Designing a minibinder against a grass gamma-soluble NSF attachment protein

The target was gamma-soluble NSF attachment protein from Poaceae, or possibly one domain of it: VPCVQAYLSAIIIYLYAHDFQQAQKCYNDCSEVQGFLSSDQNRCAMKLLSAYEEGDAEEIKRAAQSSAINHLDHVVIRLARKLPTGDLQAIKKDVGGDDGDSLDEDDLT

The starting minibinder was: SEEKEEEEEKEIKLFIEIRKPLFDVFKRILKEANNPNPEEIMERFERKVEREVIKNPDDPYRVMLAFLRFIAEELLELIEEEEEEERRRN

Predicted structure:
């Protein structure tokens, strides 16, 4: 579905821009779209966002090489391969702006 | 069917709503990039988007994918320019 590819591409752009809040909002908005929750693009986006949240540079690189990203436009694939991993402290500050209430164990299982 | 049309319409509305924040982020990156010609980059980007809209007036998904591609293209150009400047430092 072209919509899910667009959302994943947008999340990559937001992450490049060090705007984790917009990337997270974009992911949350995509969750309202039928088909995104079961898609490879959803799993990739979740892995990328989680990796940035944890400051895990190796996982960011692994997620950026995933199959879901390789199906995007070639230019977006190249951008994903250049995602920043060097200033995770600045990205962590942006992540810390959210309330932690929404994702407890009961909601996910 | 009516169910498919309603779902498609919701997807188009959501897609339109995320376009402005993407454009705002792109503008911010251009201002921050220490680029002497951000107006030129924006003008060329806008021309590309306009041509795509004219080519595909009834296909908002195609236009949005092109919009994202064009942003990524300009970002890669900025990255490559920065990398080239670093090499000249040697």
């Amino acid at each position: 579905v072209p919509c899910v590819q667009a959302y994943l591409s947008a999340i990559i752009i937001y992450l490049y821009a060090h705007d984790f809040q917009q990337a997270q909002k974009c992911y949350n908005d995509c969750s309202e779209v039928q088909g995104f929750l079961s898609s490879d693009q959803n799993r990739c986006a979740m892995k990328l966002l989680s990796a940035y949240e944890e400051g895990d540079a190796e996982e960011i690189k692994r997620a950026a090489q995933s199959s879901a990203i390789n199906h995007l436009d070639h230019v977006v694939i190249r951008l994903a391969r250049k995602l920043p991993t060097g200033d995770l402290q600045a990205i962590k500050k942006d992540v810390g702006g959210d309330d932690g209430d929404s994702l407890d164990e009961d909601d996910l299982t | 069917s009516e169910e498919k049309e309603e779902e498609e319409e919701k997807e188009i509305k959501l897609f339109i709503e995320i376009r402005k924040p993407l454009f705002d982020v792109f503008k911010r990156i251009l201002k921050e990039a220490n680029n002497p010609n951000p107006e030129e980059i924006m003008e060329r980007f806008e021309r590309k988007v306009e041509r795509e809209v004219i080519k595909n007036p009834d296909d908002p998904y195609r236009v949005m994918l092109a919009f994202l591609r064009f942003i990524a293209e300009e970002l890669l150009e900025l990255i490559e320019e920065e990398e080239e400047e670093e090499r000249r430092r040697n």

All structures were generated by a model, and the effects on binding were predicted from them rather than measured.

The first mutant had glutamine in place of Arg28, a binder residue in helix 1 that formed a salt bridge with target Asp19 and a hydrogen bond to the backbone of target Ala17. According to the prediction, the mutation made the binder worse at holding the target, and it was dropped. Gln28 made no lasting contact, probably because it lacked arginine's reach and positive charge.

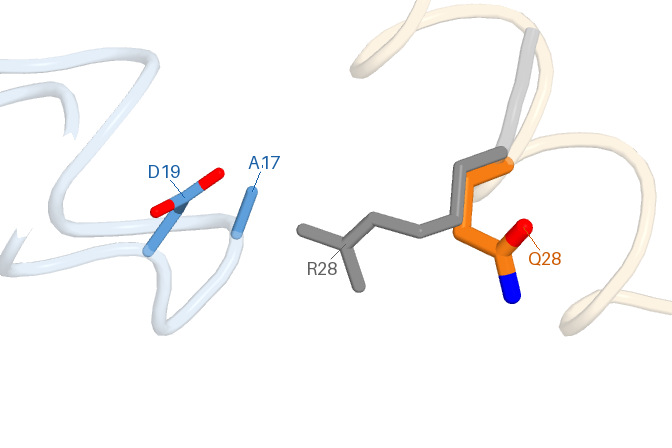
Glutamine (orange) in place of binder Arg28 (gray), with target Ala17 and Asp19 in blue. Dashes in these pictures mark polar contacts in a single prediction; only those that persist from model to model count as bonds in the text.

Next came leucine in place of Phe26, a helix 1 residue with no consistent target contact. The mutant was expected to bind much as the parent sequence did and was not kept. Leucine also stayed off the target, and the loss of a backbone hydrogen bond from binder Leu22 to target Tyr14 apparently mattered little.

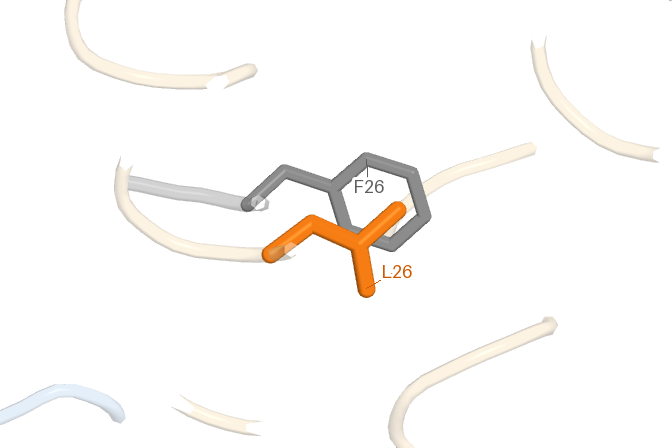
Leucine in place of binder Phe26, with no target residue near enough to draw.

Methionine was then put in place of Ile18, which lay against target Tyr7 from helix 1. According to the structural model, this increased binding, and the mutant became the parent sequence. Met18 touched the same tyrosine, so the contacts did not explain the gain, though a flexible, unbranched side chain may have fitted the ring better.

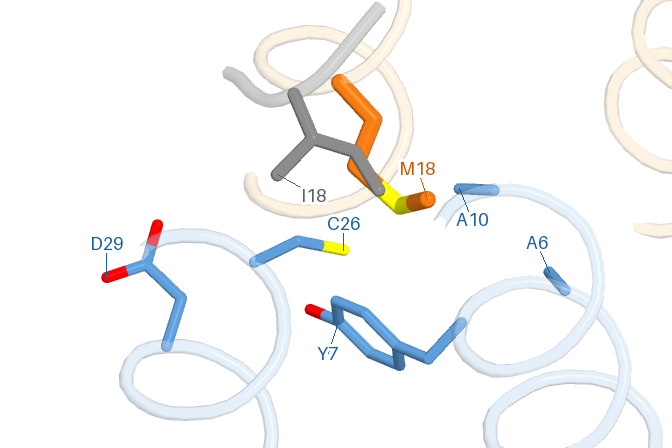
Methionine in place of binder Ile18, near target Tyr7, Ala10 and Cys26.

In helix 3, glutamate went in place of Ile79, which touched target Tyr16 and Lys82. In the model this mutant seemed to bind more strongly than the parent sequence, and it was carried forward. Glu79 stayed against Lys82 and hydrogen-bonded to Tyr16, suggesting that a carboxylate suited these polar neighbors. New target contacts from binder Glu7 and Leu14 may also have helped.

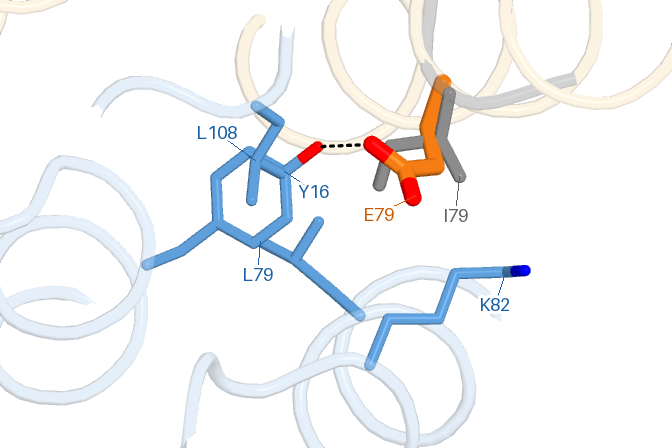
Glutamate in place of binder Ile79, near target Tyr16, Leu79 and Lys82.

A double mutant in helix 3 had glutamine in place of Tyr61, which touched target Cys3, and glutamate in place of Leu76, which nestled among target Val75, Arg78, Leu79 and Lys82. With both present, the binder's hold was predicted to loosen, so neither was kept. Gln61 touched target Pro2 and Cys3. Glu76 formed salt bridges with Arg78 and Lys82 but left Val75 and Leu79, and binder Glu80 lost its bridge to Arg78. Neither mutation could be blamed individually.

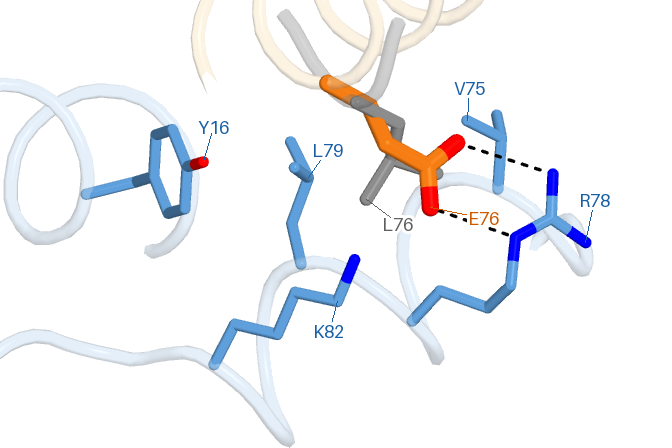
Glutamate in place of binder Leu76, near target Val75, Arg78, Leu79 and Lys82.

Threonine was tried in place of Val25, which rested on target Tyr14 from helix 1. The prediction made this a poorer binder, and valine stayed. Thr25 still met Tyr14; since the two side chains have nearly the same shape, the likely cost was a hydroxyl where a methyl group had been.

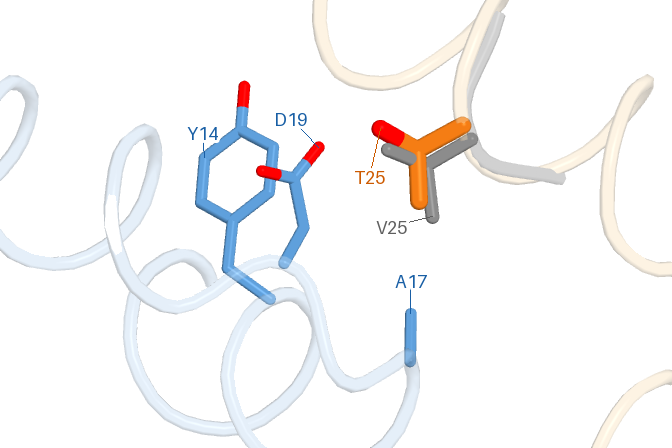
Threonine in place of binder Val25, near target Tyr14, Ala17 and Asp19.

Phenylalanine in place of Leu22, a helix 1 residue touching target Ala10, Ile13 and Tyr14, was paired with glutamine in place of Tyr61, beside target Cys3. The mutant was expected to bind far less avidly than the parent sequence and was discarded. Both positions kept their neighbors, but the backbone hydrogen bond to Tyr14 vanished, and binder Phe15 came away from target Cys3, Ala6 and Tyr7. The bulky ring may have wedged helix 1 outward, although it was never tested alone.

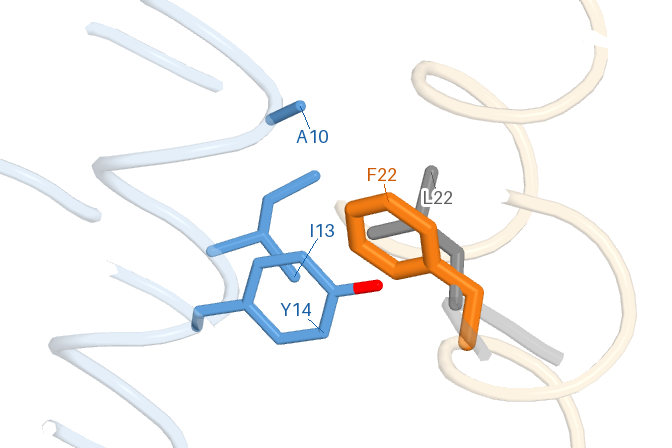
Phenylalanine in place of binder Leu22, near target Ala10, Ile13 and Tyr14.

Another mutant combined methionine in place of Leu30, a helix 1 residue off the interface, with glutamate in place of Leu76, which touched target Val75, Arg78, Leu79 and Lys82. Modelled binding decreased sharply, and the parent sequence stood. Met30 found no steady partner, while Glu76 held only Arg78, with a salt bridge. Lost nonpolar packing or a disturbance within the binder could have contributed.

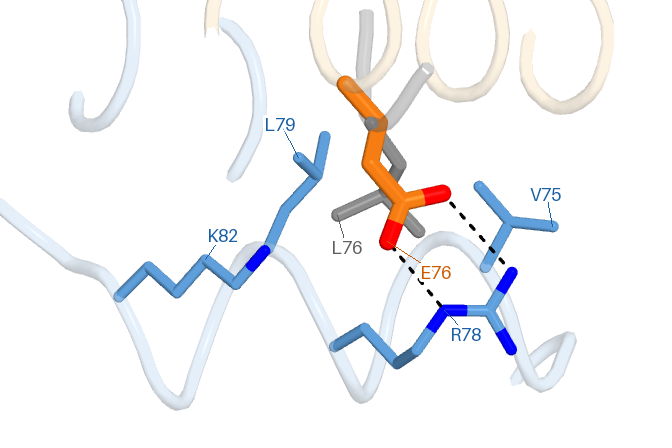
Glutamate in place of binder Leu76, with target Val75, Arg78, Leu79 and Lys82.

Arginine went in place of Glu17, a helix 1 residue without a regular target partner. In the prediction this mutant seemed to bind less strongly than the parent sequence, and it was set aside. Arg17 merely grazed target Asp29, forming no salt bridge, and the contacts left the decline unexplained.

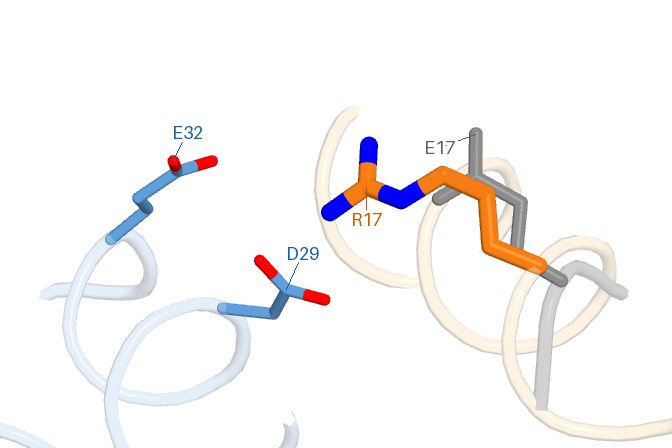
Arginine in place of binder Glu17, near target Asp29 and Glu32.

Serine in place of Pro21, which lay against target Tyr14 and Gln22 from helix 1, came with glutamine in place of Tyr61, next to target Cys3. With both present, the hold was predicted to tighten, and this became the parent sequence. Ser21 hydrogen-bonded to Tyr14 and Gln22, Gln61 to the backbone of target Val1, and binder Glu11 to target Tyr7 and the Cys3 backbone. These bonds, and removing a proline from a helix, plausibly explained the pair's gain.

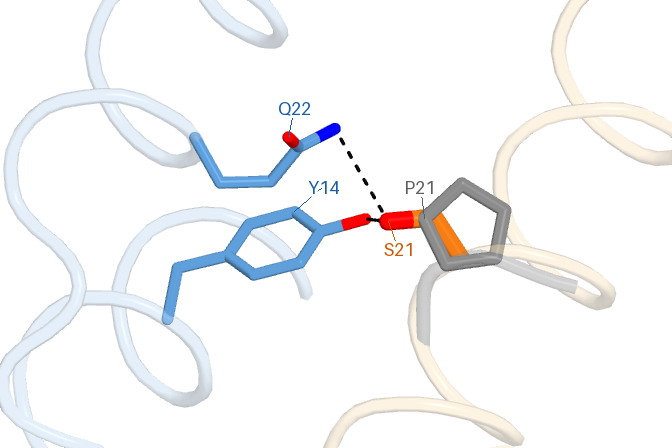
Serine in place of binder Pro21, near target Tyr14 and Gln22.

Helix 1 then received glutamine in place of Glu7 and tryptophan in place of Glu11. Glu7 had touched target Val33 and bonded to the Gln34 backbone; Glu11 had touched target Pro2 and bonded to Cys3 and Tyr7. According to the prediction, the pair made the binder worse at holding the target, and it was dropped. Gln7 kept its bond, but Trp11 touched only Pro2, so the loss of Glu11's hydrogen bonds was a possible cause.

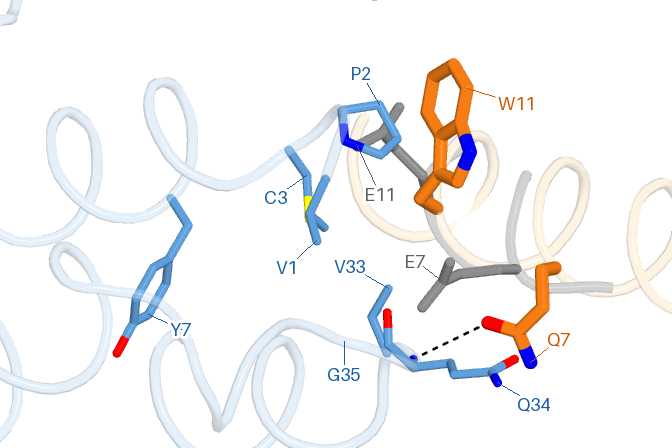
Tryptophan in place of binder Glu11 and glutamine in place of binder Glu7, near target Pro2, Cys3, Tyr7 and Gln34.

Tryptophan was also tried in place of Met64, a helix 3 residue that only brushed target Ala6. The mutant was expected to bind less avidly than the parent sequence and was not retained. Trp64 made fuller contact with Ala6, which did not explain the loss; perhaps the ring crowded the site.

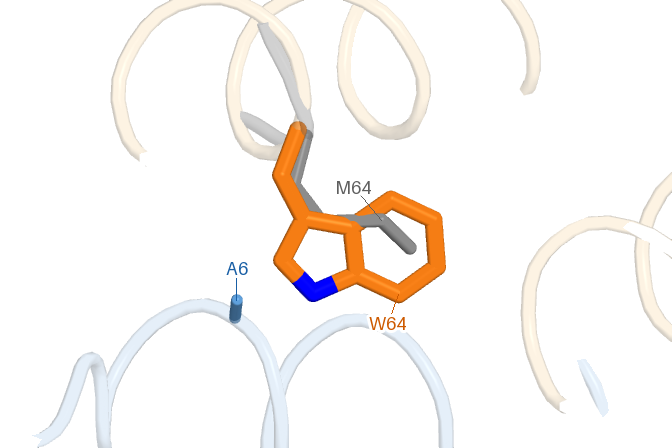
Tryptophan in place of binder Met64, near target Ala6.

Phenylalanine went in place of Met18, which by now touched target Tyr7, Cys26 and Cys30. According to the structural model, binding was essentially unaffected, and methionine stayed. Phe18 kept those partners and added target Ala10, suggesting room for a ring but no advantage in one.

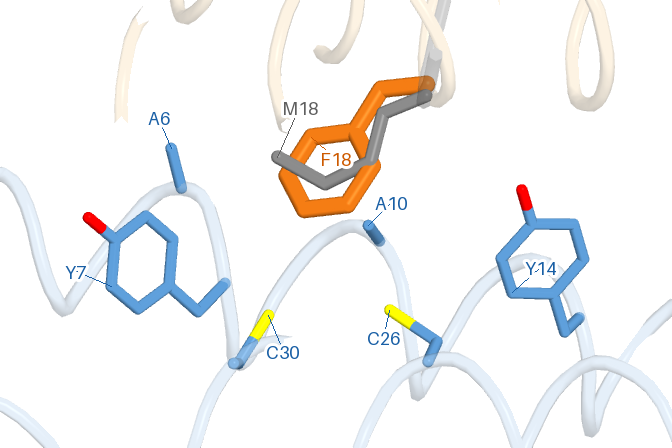
Phenylalanine in place of binder Met18, near target Tyr7, Ala10, Cys26 and Cys30.

Glycine in place of Lys10, which hydrogen-bonded from helix 1 to the backbone of target Glu32, accompanied methionine in place of Glu83, which formed a salt bridge from helix 3 to target Lys82. The modelled mutant seemed to bind about as strongly as the parent sequence, which was retained. Both positions lost contact, but a new salt bridge from binder Glu79 to Lys82 may have compensated.

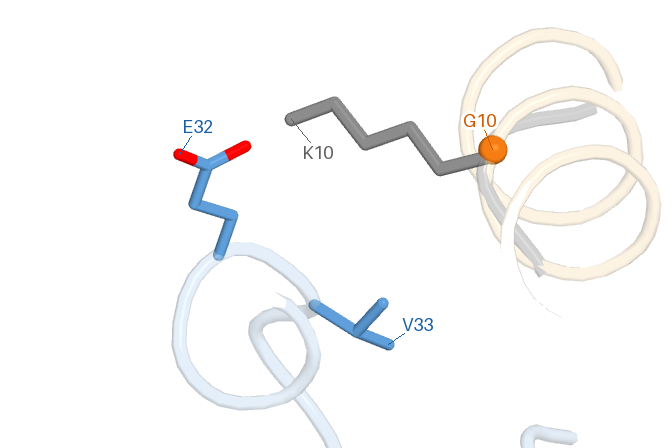
Glycine in place of binder Lys10, near target Glu32 and Val33.

Next were glycine in place of Leu22, then touching target Ile13 and Tyr14, and serine in place of Ala72, which met target Val75 and Val76 from helix 3. With both present, the predicted hold stayed about the same, and neither was adopted. Ser72 kept both valines, whereas Gly22 hardly reached Tyr14. The contacts did not clearly explain this tolerance, though binder Met18 picked up target Ala10.

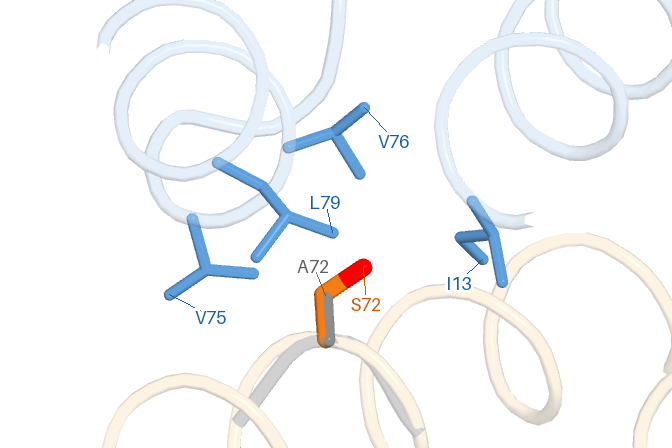
Serine in place of binder Ala72, near target Val75 and Val76.

Glutamine in place of Glu7, the partner of target Val33 and Gln34, was then tested alone. The prediction made the binder no better or worse, and glutamate stayed. Gln7 preserved the hydrogen bond to the Gln34 backbone, so charge seemed unimportant here. This pointed to Trp11 as the liability in the earlier pair.

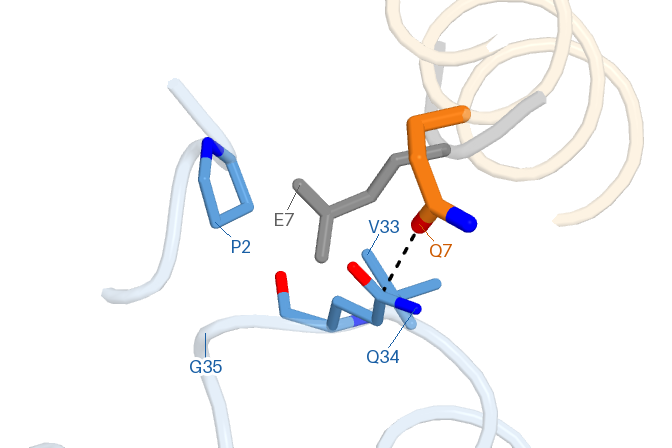
Glutamine in place of binder Glu7, near target Val33 and Gln34.

Isoleucine went in place of Leu14, which leaned on target Asp29 and Cys30 from helix 1. The mutant was expected to bind much as the parent sequence did and was not kept. Ile14 retained only Cys30, which apparently sufficed.

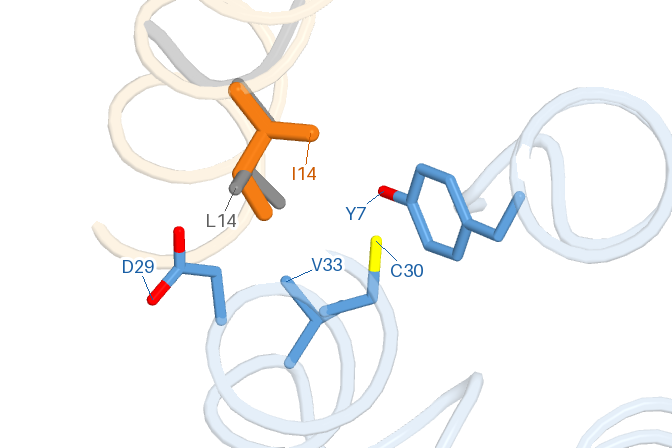
Isoleucine in place of binder Leu14, near target Asp29 and Cys30.

Glutamate in place of Leu76, still among target Val75, Arg78, Leu79 and Lys82, was tested by itself. Modelled binding was about unchanged, and leucine stayed. Glu76 touched Leu79 and formed salt bridges with Arg78 and Lys82, perhaps offsetting lost packing and binder Glu80's broken bridge. Its earlier pairings therefore probably suffered from the partner mutation or the sequence background. This mutant differed from the weaker-predicted Gln61 and Glu76 double mutant only by Ser21, indirectly supporting the serine's value.

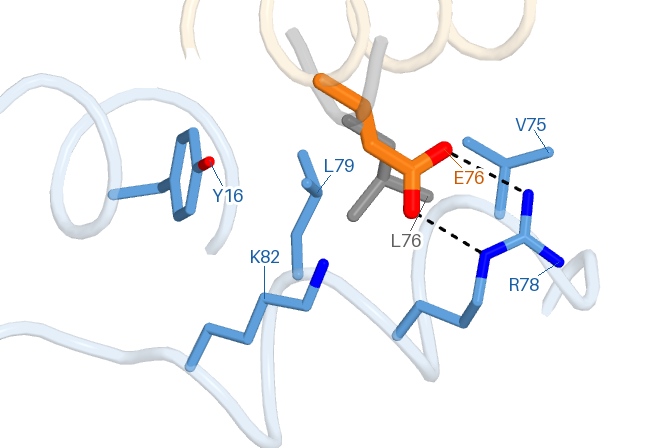
Glutamate in place of binder Leu76, beside target Val75, Arg78, Leu79 and Lys82.

The best design carried Met18, Ser21, Gln61 and Glu79. Its interface was modelled with confidence, and it was predicted to bind far better than the starting design. Its sequence was: SEEKEEEEEKEIKLFIEMRKSLFDVFKRILKEANNPNPEEIMERFERKVEREVIKNPDDPQRVMLAFLRFIAEELLELEEEEEEEERRRN

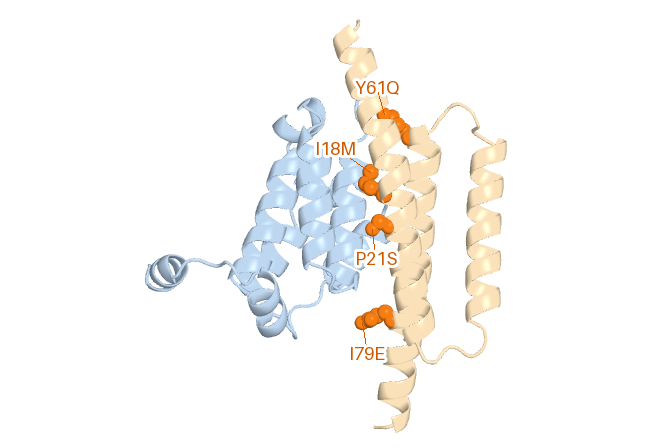
The final complex, with the target pale blue, the binder pale orange and the mutated side chains as orange spheres.

The predictions favored a binder presenting helices 1 and 3, with nonpolar packing bordered by polar contacts. In helix 1 they favored methionine or phenylalanine at 18 against target Tyr7, valine over threonine at 25 against target Tyr14, and arginine at 28 for target Asp19. Hydrogen-bonding side chains appeared to suit binder positions 11 (glutamate) and 21 (serine, tested alongside Gln61). In helix 3 they favored glutamate at 79, facing target Tyr16 and Lys82. Binder Leu65, Leu68, Ile71 and Leu75 supplied packing and Arg69 paired with target Asp73, although none was varied.

The substitutions tried at binder positions 7, 10, 14, 26, 72 and 83 were tolerated without predicted gain, and position 76 accepted leucine or, in the final background, glutamate. The predictions disfavored tryptophan at 11 or 64, arginine at 17 and glutamine at 28. Large losses accompanied Phe22 with Gln61 and Met30 with Glu76; since a mutant carrying Gly22 held level, added bulk at 22 looked riskier than a smaller residue.